# Designing a minibinder against a VOC family protein

A tryptophan sits beside an isoleucine on a loop of the target, a VOC family protein from Actinomycetota. Nearby lie an arginine and a stretch containing aspartates and prolines. The structures and binding outcomes here are all model predictions, and experiments might show otherwise.

Target sequence: MLDKTGGHDGKAAASGNRDRRSGSHGTVLLAIATEDPDRTAQFCVDVFEFKRVREARGIWGHGHILSDGTINLAILKFVTDAAAGVEKGVGFRGLHHIGFEVDDVDGTAARVEAAGASARSDIDDALGIPHDGPIKGEFKYEGPDGVVFDLSQPGVWQLS

Starting binder, 94 residues: MEELLKYNTYYANFFYKRVIESDEAETELGKRAESLATRLFLTVDALNKNPSEELFKEIKELLSQVKELHEKMFPKDEELKKFAKQAYEAEKKV

Predicted structure:
């Protein structure tokens, strides 16, 4: 099996829940940076019936994690420019980064780098995300158009 | 300098998480620990933006205070011990 972050992982029996999404280890997160996470989260709940999954609280800032059953929507206020990404900073408002779930984070990262994209270790360090821990999640990279994305192993993000 | 910024950020972040997730989170001790972790994190960020001897000294003082609270509150937490060691060793290199 291609490591199933593409297609079906070694858990083909879970296809019912994962198959509600077209790709079984595809996009799991969209992050919005905002100065007012309460207002933006409430808008998504009121207009699009997003469910509130949890509060996001960390030393980097705070926000809300929502889900519509297909992805998590993270609505975040950052407290330092470095945590937000210095090119954006704490004043940036809008679509911030995209998260992908993959079975093999290290293998995917190798392909990312082979394709010419760069690790954003500066963001990971500013968020306090070590790469050598037992959980491999939210590792930041920058794609060819300057879009920041992250990679997470299964289990880091839950749709409900 | 890069290691100092990195490992103090790691330590502040993980200590903060332990504090806010603990039964002590709403006690006076927990509130003080949360405040110290946040101050360390923000001071590291400030040093990264504008290096200065004053900020470096402040980080050393904050690191010591965080370590005291960490050892009091979570003496058996091996992951925090690792981050504390890395932060302290990075300080010595600067």

The binder's first helix presents Tyr10 to the target's Asp125 and Gly128–Pro130, Asn13 to Ile59 and Gly128, and Tyr16 to Gly58 and Ile59. Its second helix sets Phe41 against the target's Ile59, Trp60 and Thr80, while Glu34 and Lys49 form salt bridges with the target's Arg57 and Asp81, respectively.

Each step mutates the running best, initially the starting binder. Mutations always refer to the binder.

## Step 1

Q: What is the expected binding outcome of A12E, relative to the running best?

A: Likely much impaired. Ala12, on helix 1, only grazes the target's Ile59, and the glutamate variant has no reliable pose. A longer, charged side chain is probably hard to accommodate beside that hydrophobic residue.

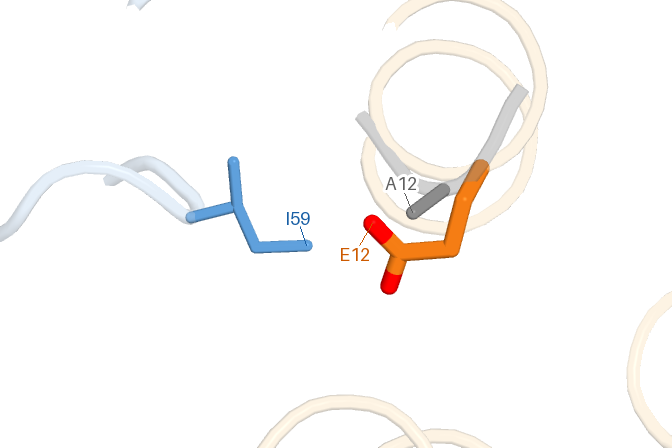
A12E overlaid on the earlier pose near Ile59, with the old side chain gray, the new one orange and target residues blue. Dashes in these pictures mark polar contacts in a single prediction; the text goes by what most predictions agree on, which may be fewer bonds.

## Step 2

Q: Is F41L a gain or a loss for binding?

A: A large predicted loss. Phe41 rests against the target's Ile59, Trp60 and Thr80; with leucine, the binder cannot be placed with confidence. Leucine is also hydrophobic, so the ring's size and flat shape seem to matter.

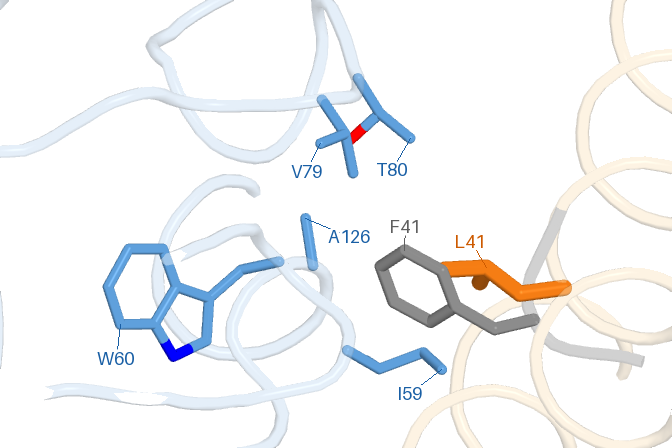
F41L with the target's Ile59, Trp60, Val79, Thr80 and Ala126.

## Step 3

Q: Are N13L, L42T and K82R together a good or bad idea for binding?

A: A bad idea: predicted affinity drops sharply, and the pose becomes uncertain. Leucine cannot make Asn13's side-chain hydrogen bond to the target's Gly128 backbone. That is a plausible cause, since Leu42 and Lys82 only brush the target, but this combination cannot establish it.

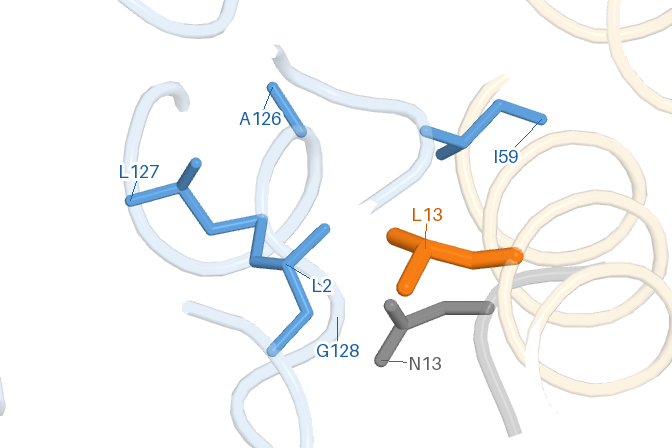
N13L near the target's Ile59 and Ala126–Gly128.

## Step 4

Q: Could Y10M, F14T and F41W together weaken or strengthen the interaction?

A: They likely weaken it greatly, leaving no dependable pose. Methionine lacks the hydroxyl Tyr10 offers the target's Asp125, threonine has less surface than Phe14 to lay on Pro130, and tryptophan may overfill Phe41's place. Any could contribute.

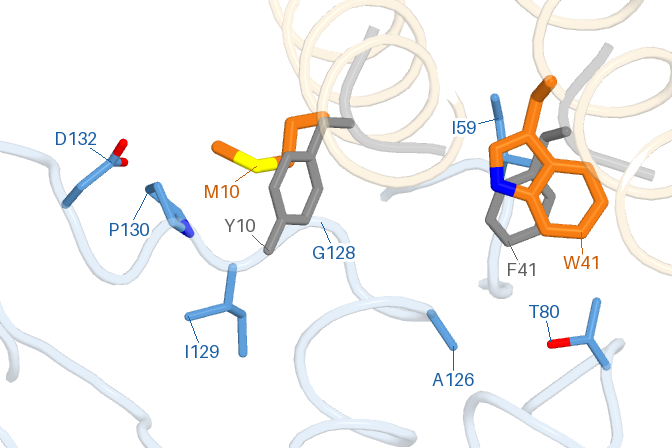
F41W and Y10M with the target's Ile59, Thr80 and Gly128–Pro130.

## Step 5

Q: How would you describe the impact of L42Y on binding?

A: Strongly negative, most likely. Leu42, on helix 2, lightly touches the target's Val79 and Thr80, and no convincing complex emerges with tyrosine. The light contact may leave too little room for a bulky ring.

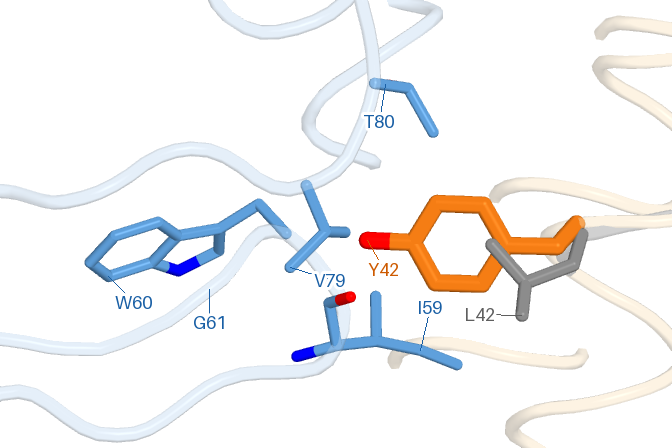
L42Y overlaid on the earlier pose near the target's Ile59–Gly61, Val79 and Thr80.

## Step 6

Q: A quick check on K6E, Y10W and Y16K together: gain, loss or wash?

A: A heavy predicted loss, with no trustworthy pose. Lys6 lies against the target's Asp125, which could repel a glutamate. Tryptophan removes Tyr10's hydroxyl, and lysine replaces the Tyr16 ring covering the target's Gly58 and Ile59. Their separate effects are unknown.

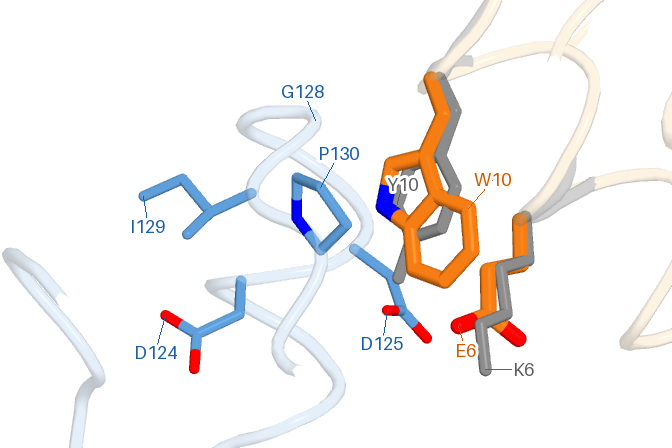
Y10W and K6E overlaid on the earlier pose near the target's Asp124, Asp125 and Gly128–Pro130.

## Step 7

Q: How is N8S expected to bind, relative to the running best?

A: Likely much better, and it becomes the running best. Neither asparagine nor serine at this helix 1 position keeps a steady contact with the target, so contacts do not explain the gain. An indirect effect on the helix is possible.

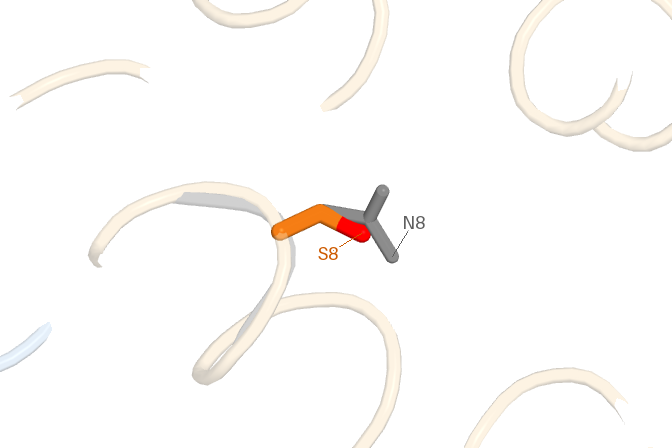
N8S, with no target residue close enough to draw.

## Step 8

Q: Does K82R come out as a gain or a loss?

A: Seemingly neither; predicted binding is about the same. On helix 4, Lys82 just reaches the target's Asp132, whereas arginine forms a salt bridge with it. The pairing may be too exposed to water to add much. The mutation is not kept here.

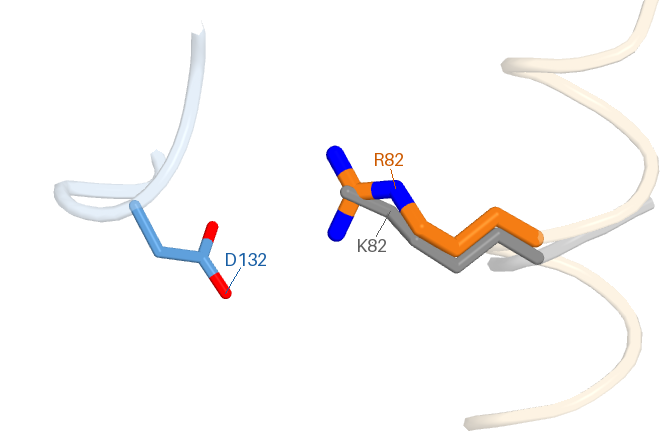
K82R beside the target's Asp132.

## Step 9

Q: Is Y16M a good or bad idea for binding?

A: A bad idea, as modelled binding falls steeply. Methionine still lies against the target's Gly58 and Ile59, so the contact partners alone do not explain the fall. A rigid tyrosine may cover this shallow surface better than a flexible chain.

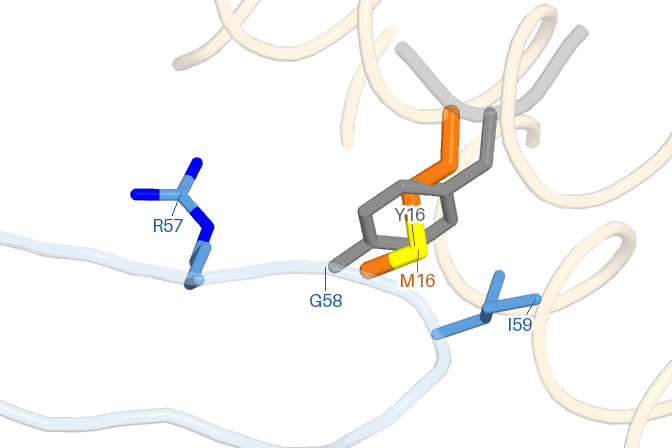
Y16M with the target's Arg57, Gly58 and Ile59.

## Step 10

Q: Could A37F, D45N and K82L together strengthen or weaken the interaction?

A: They likely weaken it severely, and the pose is unresolved. Ala37 skims the target's Ile59, where phenylalanine may crowd the interface. Asp45 loses its charge beside the target's Thr80, and leucine at 82 cannot pair with Asp132. No single cause is isolated.

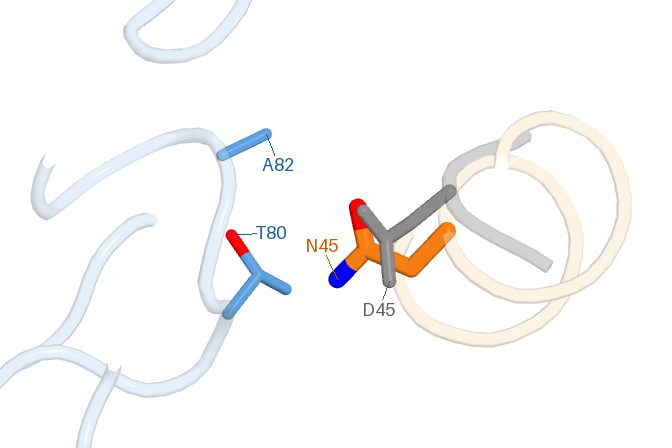
D45N overlaid on the earlier pose near the target's Thr80 and Ala82.

## Step 11

Q: What impact do F14M, T38S and K82R together have on binding?

A: Positive, most likely, and all three join N8S in the running best. Met14 retains Phe14's packing on the target's Pro130, and Ser38, like threonine, grazes Ile59. Arg82 forms a salt bridge with the target's Asp132 and hydrogen-bonds to its backbone, while the binder's Glu79 now rests on Pro134. K82R alone was neutral, so the gain presumably needs at least one of its companions.

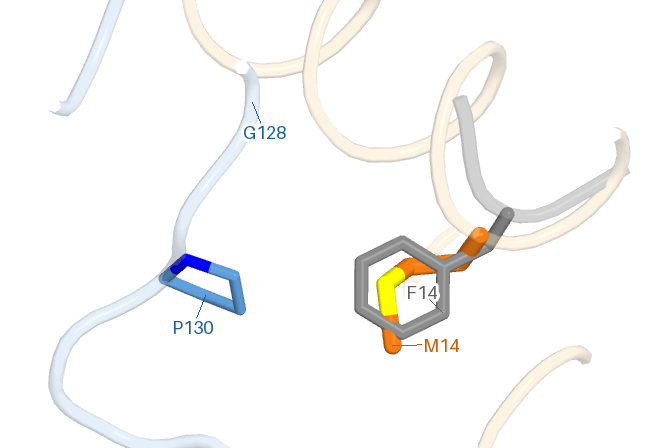
F14M beside the target's Gly128 and Pro130.

## Step 12

Q: L29I, E79V and R82K together: gain, loss or wash?

A: A predicted loss. Valine gives up Glu79's contact with the target's Pro134. Lys82 keeps the salt bridge to Asp132 but not the backbone hydrogen bond, and position 29 has no lasting target contact either way. A looser hold by helix 4 may be responsible.

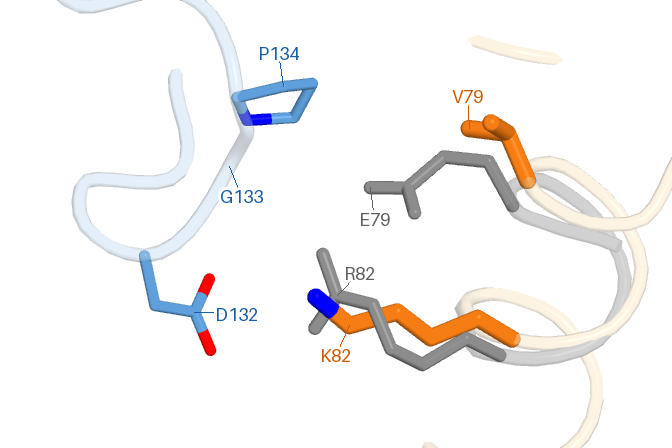
R82K and E79V near the target's Asp132, Gly133 and Pro134.

## Step 13

Q: What binding outcome is expected from E34R, S38N and E79D together?

A: Likely much impaired relative to the running best. Reversing Glu34's charge removes its salt bridge to the target's Arg57. The shorter Asp79 hardly reaches Pro134, while Asn38 still grazes Ile59. The binder's Asn13 switches its hydrogen bond from Gly128 to Ile59, and Lys49 loses Asp81. This suggests a shifted interface, for which new contacts, including the binder's Gln86 with Asp132, do not compensate.

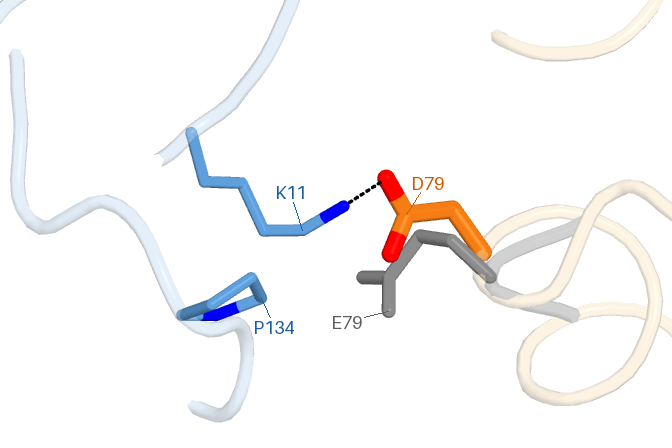
E79D near the target's Lys11 and Pro134, with the old binder overlaid on the new pose.

## Step 14

Q: Do N13H, I20Y and E26Y add up to a gain or a loss?

A: Seemingly a loss in predicted binding. His13 extends its packing to the target's Trp60 and Leu127 and hydrogen-bonds along the Ala126–Gly128 backbone. Tyr20 stays on Arg57 and adds a hydrogen bond to Glu55. However, the binder's loop residue 26 loses its faint contact with Arg57, and Glu79 leaves Pro134. Extra contacts need not mean a better fit.

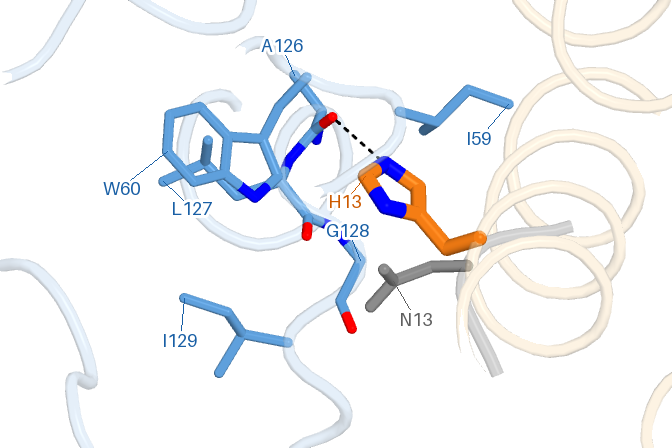
N13H with the target's Ile59, Trp60 and Ala126–Ile129.

## Step 15

Q: Are S8N, Y16F and S64P together a good or bad idea?

A: A bad idea; computed affinity drops a long way. Phe16 still covers the target's Gly58 and Ile59, and positions 8 and 64 stay clear of the target. Undoing the favorable N8S is one suspect, but proline may also disrupt helix 3, and Tyr16's hydroxyl could matter.

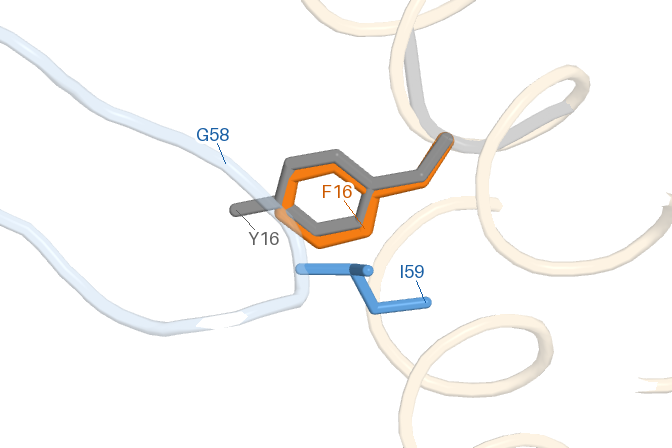
Y16F near the target's Gly58 and Ile59, with the old binder overlaid on the new pose.

## Step 16

Q: Could M14F, I20Q and K57E together weaken or strengthen the interaction?

A: They likely weaken it. Phe14 still meets the target's Pro130, Gln20 trades packing on Arg57 for a hydrogen bond to its backbone, and the binder's position 57 stays off the interface. Tyr16 gains a hydrogen bond to Arg57, but Glu79 leaves Pro134. The result fits a preference for Met14 without proving it.

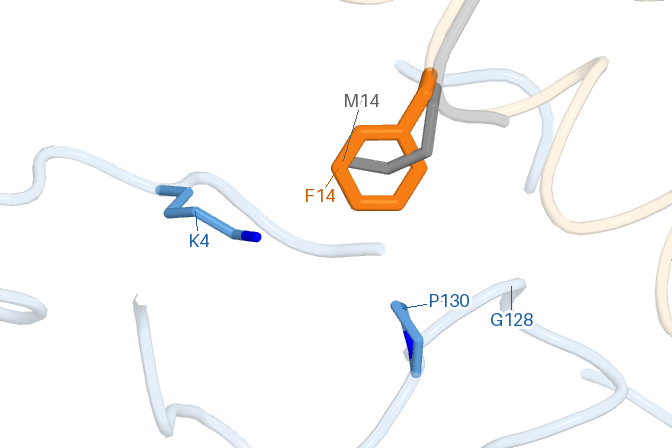
M14F near the target's Lys4, Gly128 and Pro130.

## Step 17

Q: How would you describe the combined impact of Y10R, E34K and E79L?

A: Strongly negative, most likely. Arg10 forms a salt bridge with the target's Asp125 but abandons tyrosine's packing on Gly128–Pro130. Lys34 loses the pairing with Arg57, and Leu79 loses Pro134. The binder's Asn13 also moves its hydrogen bonding from Gly128 to Asp125 and Ala126. The new charge pair apparently cannot offset these changes.

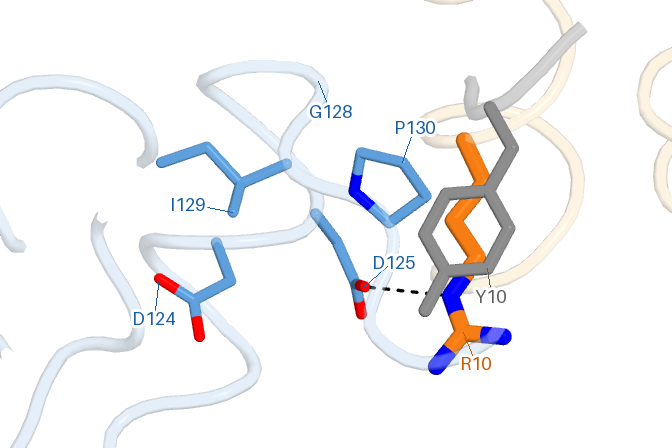
Y10R with the target's Asp124, Asp125 and Gly128–Pro130.

## What this target wants from a binder

The overall best is the step 11 design, carrying N8S, F14M, T38S and K82R. It is predicted to bind far better than the start, with a confidently modelled interface.

Final sequence: MEELLKYSTYYANMFYKRVIESDEAETELGKRAESLASRLFLTVDALNKNPSEELFKEIKELLSQVKELHEKMFPKDEELKRFAKQAYEAEKKV

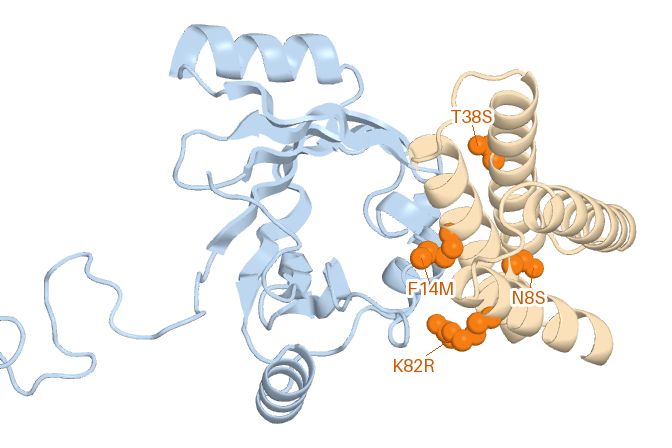
The final complex, with the target pale blue, the binder pale orange and side chains that differ from the start as orange spheres.

The predictions favor aromatic cover for the target's Gly58–Trp60 segment, supplied by the binder's Phe41 and Tyr16; an aliphatic replacement at either fares much worse. They also favor serine over asparagine at position 8, although it makes no steady contact.

Other preferences rest on combined mutations and are less certain. Along the target's Asp125–Pro130 stretch, the predictions favor Tyr10 for both packing and hydrogen bonding, a compact polar Asn13 for the Gly128 backbone, and hydrophobic Met14 on Pro130, where the untested Phe83 also sits. Around the edge, they favor an acidic Glu34 facing the target's Arg57, a long Glu79 reaching Pro134, and Arg82 at Asp132, though that arginine alone brings no gain. Lys49, also untested, pairs with the target's Asp81.

The predictions argue against glutamate at binder position 12, a bulky ring at 42 and, more tentatively, positive charge at 34 or trading established packing for new polar contacts.